# Reading a Binder Interface on an Alteribacter Phospholipase

## The site and the starting design

One glutamate stood out at this site: an acidic side chain on a target helix whose other contact residues were mostly nonpolar. The target was a phospholipase from Alteribacter, possibly one domain of the full protein. Phospholipases cleave phospholipids. Every structure and binding effect described here was computed, not measured in a laboratory.

Target sequence: MGQRGESFDDMKVYGMPKVAAERDIPAVVVSPVCPETTTWIEELDALHSLIIHAVREYRVDPECIYLTGLSMGGFGTWHLAEKYPYLFAAAAPICGGALHEFGFLDRIHRIAHLPVWTFHGAKDDVVPIERTQILVDRLRQEGGNVEFTVYPEADHDSWTETYDDPRLMDWLFRHRNTEVDLYRKG

Starting minibinder sequence: MTEIEAFYPRRGGRLRRYRLVVEAPPDVQPLSGPPVVDDELVEDLGPNEDPENQLSIILRPLPR

A model of the two together, with the target as the first chain:
Amino acid sequence: MGQRGESFDDMKVYGMPKVAAERDIPAVVVSPVCPETTTWIEELDALHSLIIHAVREYRVDPECIYLTGLSMGGFGTWHLAEKYPYLFAAAAPICGGALHEFGFLDRIHRIAHLPVWTFHGAKDDVVPIERTQILVDRLRQEGGNVEFTVYPEADHDSWTETYDDPRLMDWLFRHRNTEVDLYRKG
Amino acid sequence: MTEIEAFYPRRGGRLRRYRLVVEAPPDVQPLSGPPVVDDELVEDLGPNEDPENQLSIILRPLPR
């Protein structure tokens, strides 16, 4: 019989689930386990359904929904925000990028209104920093308000410094989505 | 920590259940009450290929 409690304990060892377990954050933090046979990019509609469920279940202020993710979850963050551009008040992709990059670049204007703070290690050899840089550059060309923090000595682990810094949550909570539309697709 | 079972439509007509890590302020309770948490009912969707692939949604409740 497999152990499920150990899986959840592993989720709390780092990242946003760790911060949520250790701090009194005035928010509900939902961190789904990515299914073994797929990626977050393939699960965007399921994530949307989960968010709708959570909004109802926890009586969420629809103007105060935020998204963050690391590595493959960073790809998921970019793609989910673009697919549902009026769902989030702000997003924080970490060491991510875009699948089908050129197509995504053609669509990134759809989130020019969305506050984005993205993070990457300069020495990342798992997901090269250029995967984030190209998105940041294009978003800025489209008039987007994007913040980009580069950790000059970090490799793939750019999430530990990011999530340990209380400025991330402070920054997220400064934003409200006054044009929220929970269902509108880009 | 609360584990929430969620059933979601997927292409091909199959439903998938996600295992969730939920952290909430002590004064924020789910409307449906605590879910029935039975490890045998939680579909093992496989480990996230090492938790380096985390994604989190952060949601602020309305004031009471």

The glutamate was the target's Glu43. In the starting model, the binder's Arg10 and Arg16 formed salt bridges with it, and the binder's Tyr18 hydrogen-bonded to it. Around it lay a largely nonpolar surface. The binder's second and third strands ran along target strands, joined to them by backbone hydrogen bonds. Each mutant below was compared with the incumbent, the best design up to that point.

## The first two strands

The first mutant carried Ala6→Ile/Arg10→Asn/Glu23→Trp, with two changes in strand 1 and one in strand 2. Its predicted binding was about the same as the incumbent's, so the starting design stayed in place. Ile6 touched the target's Leu50, where Ala6 had made no lasting contact. Asn10 lost the salt bridge to Glu43, though the binder's Arg16 kept its own. Trp23 kept the backbone pairing with the target's Val29 and the contact with Ala20, and exchanged Ala21 for Asp24 and Ile25. The gains and losses may have offset each other, but the combined mutant could not show this.

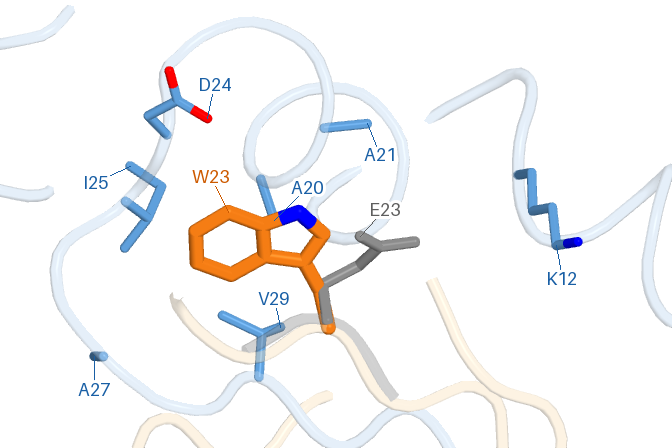
Close-up of Glu23→Trp with the target's Ala20, Asp24, Ile25 and Val29; old side chain gray, new one orange, target residues blue. Throughout, dashed lines are the polar contacts of just the one model drawn; some don't hold up in repeat predictions, and the text doesn't count them.

The next mutant had a single mutation near the start of strand 1, Glu3→Thr. It was predicted to strengthen binding and became the incumbent. Glu3 had rested against the target's Phe8, whereas Thr3 made no steady contact. Instead, the neighboring Ile4 took up Phe8, and the binder's Glu5 hydrogen-bonded to the target's Tyr58. A likely reason is that nonpolar isoleucine suited the aromatic Phe8 better than charged glutamate had.

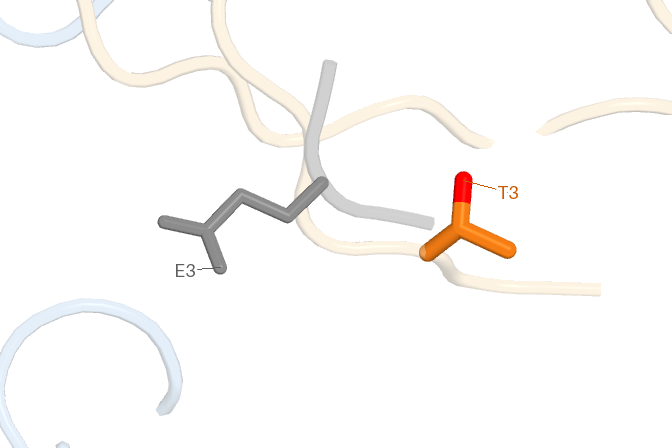
Close-up of Glu3→Thr, with the old binder laid onto the new pose and no target residue close enough to be drawn.

Pro9→Leu/Val21→Phe/Asn53→Arg then combined changes in strand 1, strand 2 and the loop before strand 3. Predicted binding was stronger again, and all three mutations were carried forward. Leu9 stayed against the target's Ala46, as Pro9 had. Phe21 kept its neighbors Phe8 and Met11 and its backbone pairing with Ser31. Arg53 kept the contact with the target's Met72 and the bond from its own backbone to Trp40. It also reached Cys34, and its side chain hydrogen-bonded to the backbone of Pro35 and Thr38. Arginine's long, polar side chain may have helped, but this mutant could not separate the three contributions.

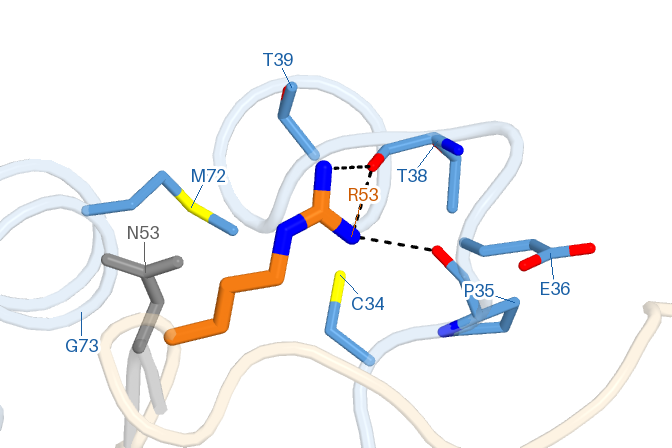
Close-up of Asn53→Arg with the target's Cys34, Pro35, Thr38 and Met72.

## Strand 2 and the loops around it

Tyr18→Arg/Leu45→Tyr/Leu62→Tyr altered strand 2, the loop before strand 3 and the tail. Predicted binding was much weaker, and the incumbent stayed. Arg18 replaced tyrosine's hydrogen bond to the target's Glu43 with a salt bridge and kept Pro35, but lost Ala46. Tyr45 gave up Leu45's contact with Pro35 and only grazed Val33. Tyr62 kept its backbone pairing with the target's Arg59 and its contact with Asp61, while adding Val60 and Pro62. The lost nonpolar contacts at Ala46 and Pro35 may have mattered, though no single mutation could be blamed.

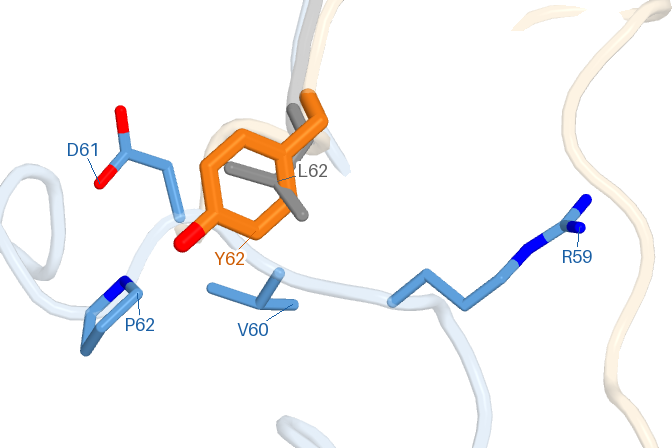
Close-up of Leu62→Tyr with the target's Arg59, Val60, Asp61 and Pro62.

Leu9→Val/Val22→Gly/Pro25→Leu touched strand 1, strand 2 and the loop after it. This mutant, too, was predicted to bind far more weakly, and it was set aside. Val9 moved from the target's Ala46 to Glu43. Gly22 lost Val22's contact with Val30, and Leu25 left Pro26 and Ala27 for a marginal approach to Tyr58. The whole binder shifted, and Glu5 lost its hydrogen bond to Tyr58. Glycine, having no side chain, could not replace valine's nonpolar contact, which may be part of the explanation.

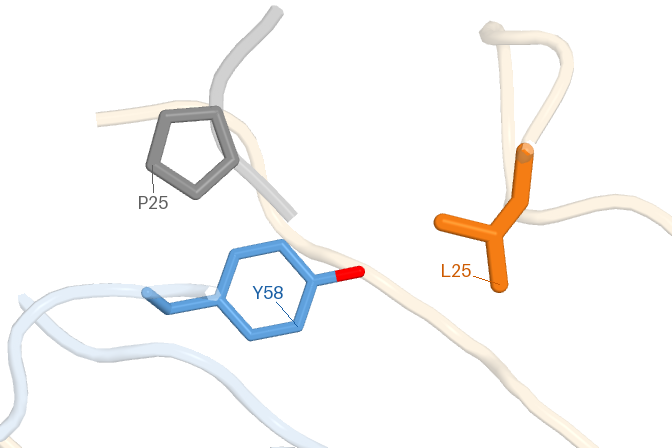
Close-up of Pro25→Leu with the target's Tyr58, the old binder laid onto the new pose.

Ser32→Arg, in the loop after strand 2, left predicted binding essentially unchanged, and the incumbent was kept. Ser32 had hydrogen-bonded to the target's Glu57 through both its backbone and its side chain. Arg32 kept only the backbone bond, and no salt bridge to Glu57 appeared despite the opposite charges. The backbone of the binder's Gly33 added a bond to Glu57, which may have made up for the one lost.

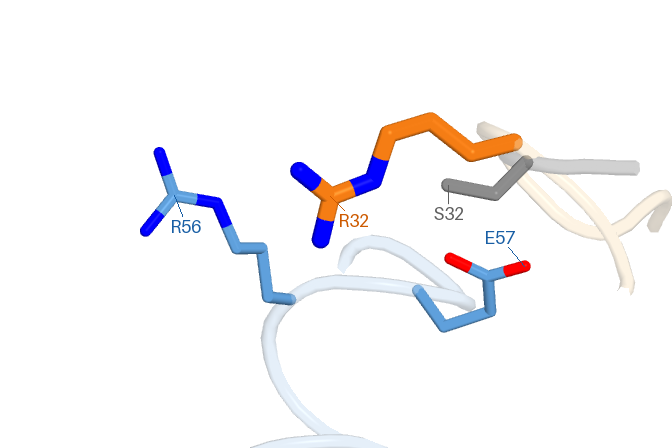
Close-up of Ser32→Arg with the target's Arg56 and Glu57.

Pro25→Gly/Leu31→Met/Glu52→Leu changed three loop positions. A predicted loss followed, and none of the mutations was kept. Gly25 lost Pro25's contacts with the target's Pro26 and Ala27. Met31 kept Leu31's contacts with Glu57 and Arg59. Leu52 touched Ser71, His156 and Trp159 while keeping the backbone pairing with Met72. The missing nonpolar side chain at position 25 might have outweighed the new contacts at 52, but the mutations were not tested separately here.

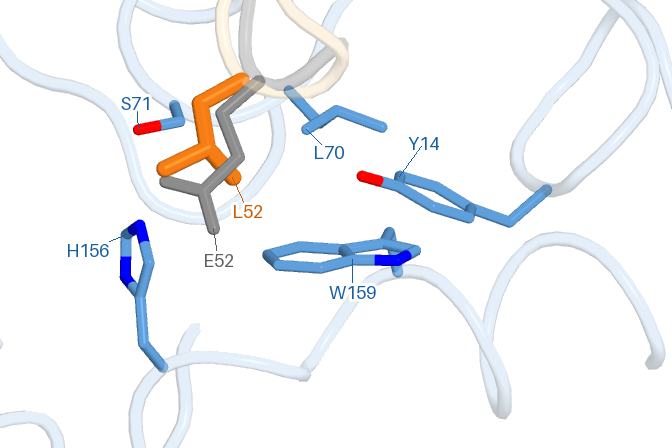
Close-up of Glu52→Leu with the target's Leu70, Ser71, His156 and Trp159.

## Strand 3 and the loop leading into it

Leu55→Tyr, in strand 3, was predicted to weaken binding, and the incumbent held. Leu55 had sat against the target's Trp40, Leu47, Leu67 and Gly76. Tyr55 kept all four and added Gly73, Thr77 and Leu80, so the contacts did not explain the loss. One possibility is that tyrosine's larger, more polar side chain was less at home in these mostly nonpolar surroundings.

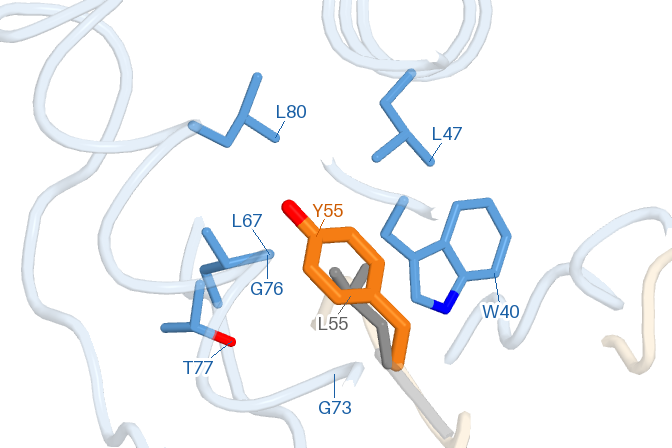
Close-up of Leu55→Tyr with the target's Trp40, Leu47, Leu67, Gly76 and Leu80.

Glu52→Trp/Gln54→His/Leu55→Pro rebuilt the entry to strand 3. Predicted binding was far weaker, and the mutant was dropped. Trp52 gained the target's Met1 and Leu70. His54 lost the side-chain hydrogen bonds that Gln54 had made to the backbone of Met11 and Tyr14, along with the backbone pairing to Leu70. Pro55 kept Trp40 but lost Leu47, Leu67 and Gly76. Losing both polar and nonpolar contacts fits the outcome, without showing which loss weighed most.

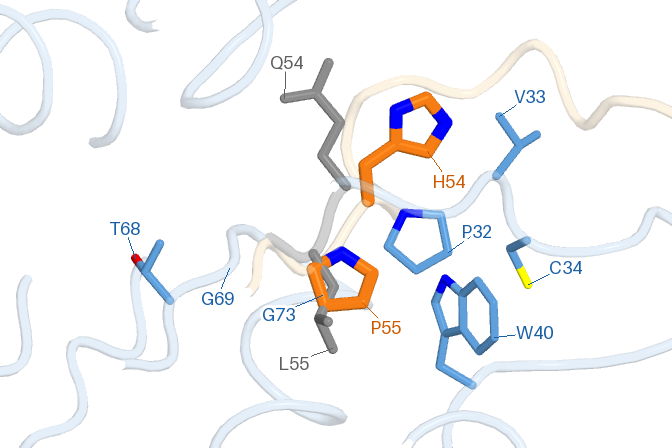
Close-up of Leu55→Pro and Gln54→His with the target's Cys34, Trp40, Thr68 and Gly73.

Gly46→Glu, in the loop before strand 3, gave a predicted gain and became part of the incumbent. Gly46 had made no steady contact. Glu46 paired backbone to backbone with the target's Glu36, and the binder's Asn48 did the same with Cys34. These bonds may have helped, but the explanation is tentative: in the first mutant, Gly46 had formed the same bond to Glu36 without a clear overall gain. Charge attraction offered no explanation, since both residues were acidic.

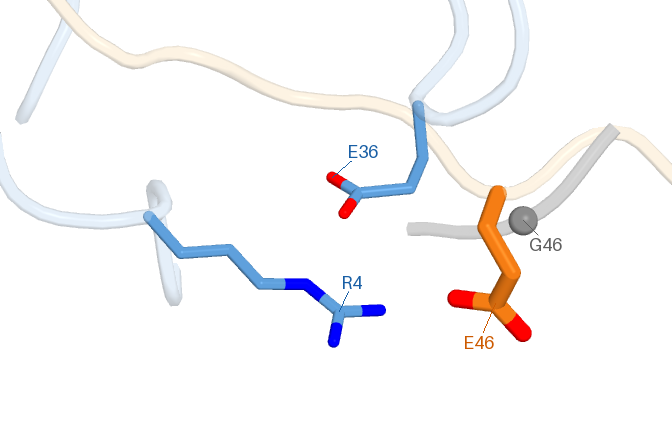
Close-up of Gly46→Glu with the target's Arg4 and Glu36.

Arg60→Leu, just after strand 3, made no clear difference to predicted binding, so arginine stayed. Leu60 kept the backbone pairing with the target's Asp61 and Cys64 and the contacts with Cys64, Tyr66 and Phe173, and added Ala27. The positive charge was apparently not essential beside these residues.

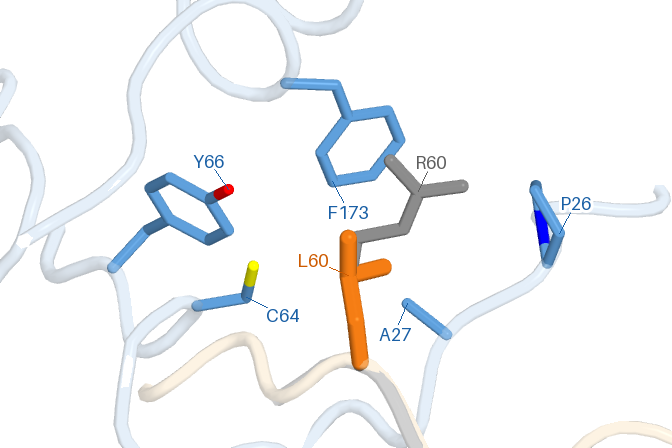
Close-up of Arg60→Leu with the target's Ala27, Cys64, Tyr66 and Phe173.

Arg53→Ser returned to the loop before strand 3. Predicted binding was again level, and the incumbent did not change. Ser53 kept the backbone bond to the target's Trp40 and the contact with Met72, but lost Cys34 and the side-chain bonds to the backbone of Pro35 and Thr38. Those extra bonds therefore seemed to add little in this setting.

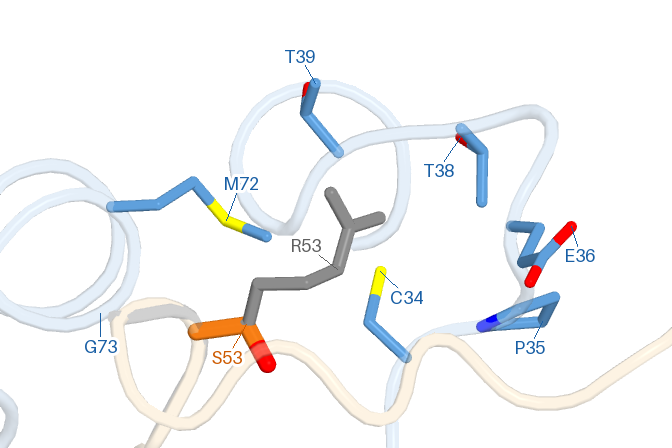
Close-up of Arg53→Ser with the target's Cys34, Pro35, Thr38 and Met72.

Ile58→Leu, in strand 3, produced no clear predicted change and was not adopted. Leu58 kept every contact of Ile58: the target's Met16, Val29, Tyr66, Met169 and Phe173, plus the backbone pairing with Tyr66. The two side chains are similar in size and equally nonpolar, which probably explains the tie.

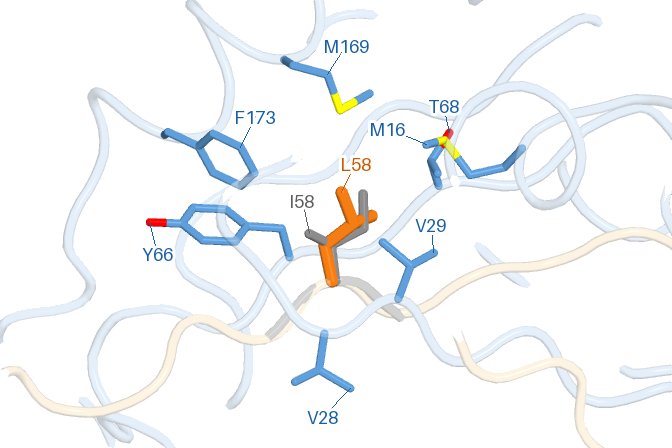
Close-up of Ile58→Leu with the target's Met16, Val29, Tyr66, Met169 and Phe173.

Ile58→Trp put a much larger side chain at the same position. Predicted binding remained about equal, and isoleucine was retained. Trp58 kept all the contacts of Ile58 and added the target's Ile25. This surface apparently accommodated aromatic bulk without rewarding it.

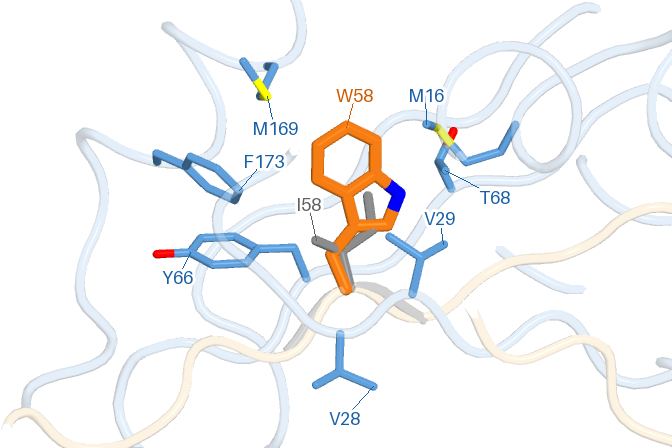
Close-up of Ile58→Trp with the target's Met16, Val29, Tyr66, Met169 and Phe173.

## Loop and strand positions revisited

Glu52→Met left predicted binding much as it was, and glutamate stayed. Met52 kept the target's Ser71 and the backbone pairing with Met72, and exchanged His156 for Leu70 and Trp159. The trade apparently brought no net benefit.

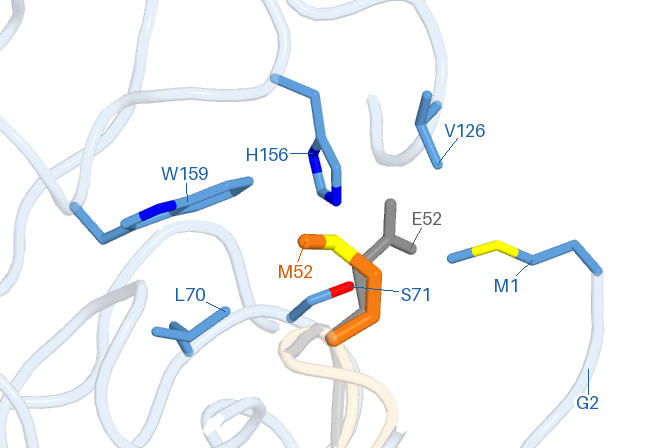
Close-up of Glu52→Met with the target's Leu70, Ser71, His156 and Trp159.

Phe21→Arg, in strand 2, also came out level in predicted binding, and phenylalanine remained. Arg21 lost the target's Phe8, Met11 and Val33 and touched Pro17 instead. The lost aromatic contacts would have suggested a penalty, so the contacts did not fully account for the result. The backbone pairing with Ser31 did survive.

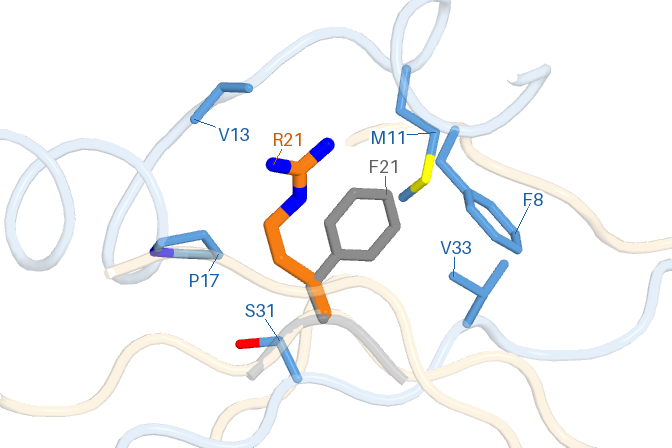
Close-up of Phe21→Arg with the target's Phe8, Met11, Pro17 and Ser31.

Glu23→Asp/Glu46→Asp/Arg53→Val combined one strand 2 change with two in the loop before strand 3. It was predicted to weaken binding, and the incumbent was kept. Asp23 preserved the target contacts of Glu23, Ala20 and Val29. Asp46 lost the backbone pairing with Glu36. Val53 lost Cys34, Met72 and all of Arg53's hydrogen bonds, including the backbone bond to Trp40 that Ser53 had kept, and moved to Pro17 and Ser31. The lost hydrogen bonds fit the weaker prediction, but the mutations were not separated.

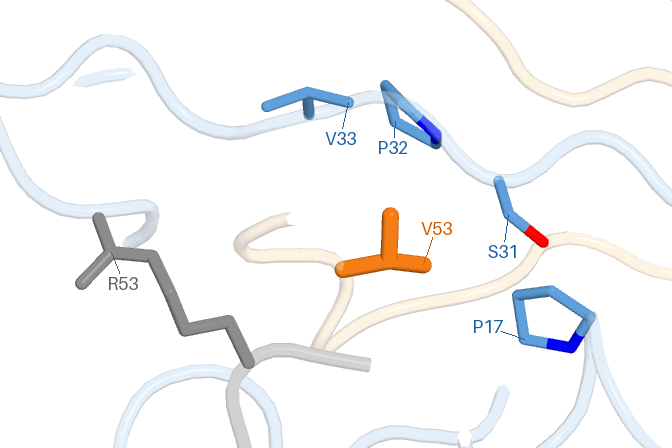
Close-up of Arg53→Val with the target's Pro17, Ser31, Pro32 and Val33, the old binder laid onto the new pose.

## The final complex

The last incumbent was the best design overall. It carried Glu3→Thr, Pro9→Leu, Val21→Phe, Gly46→Glu and Asn53→Arg, and its predicted binding was much stronger than that of the starting design.

Final binder sequence: MTTIEAFYLRRGGRLRRYRLFVEAPPDVQPLSGPPVVDDELVEDLEPNEDPERQLSIILRPLPR

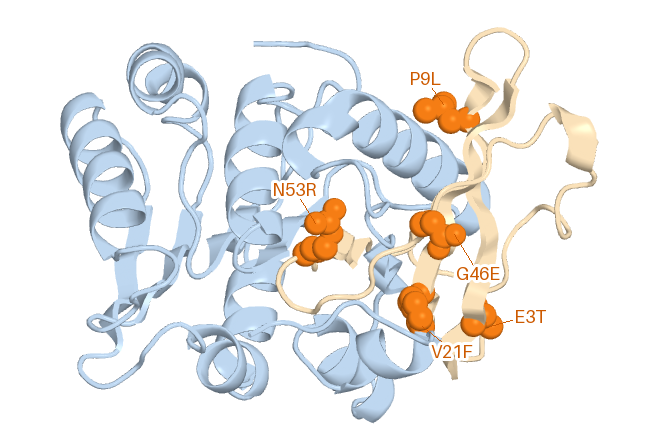
The whole final complex, target pale blue and binder pale orange, with the side chains that differ from the start as orange spheres.

## What this target wants from a binder

The predictions favored a nonpolar core in strand 3. At position 55, leucine facing the target's Trp40, Leu47 and Leu67 was preferred: tyrosine alone was weaker, and proline appeared in a much weaker combination. Position 58, facing Tyr66, Met169 and Phe173, accepted isoleucine, leucine or tryptophan equally. Polar residues were not tried there.

At the start of strand 1, the predictions favored threonine over glutamate at position 3, with Ile4 against Phe8. In the loop before strand 3, they favored glutamate over glycine at position 46.

Other preferences are less certain because the mutations came in groups. It seems prudent to keep Tyr18 and Leu45 near Pro35, Val22 against Val30, Pro25 against Pro26 and Ala27, and Gln54 with its hydrogen bonds. Replacements at all of these appeared only in weaker mutants. At position 53, arginine and serine were about equal, while valine occurred in a weaker combination.

Positions 21, 32, 52 and 60 tolerated the single changes tried, so their side chains offer room to vary. As for Glu43, losing Arg10's salt bridge brought no clear penalty within its group, while Arg16 was never tested. The predictions advise against trading nonpolar contacts for charge near Pro35, or judging a mutation by its number of contacts alone.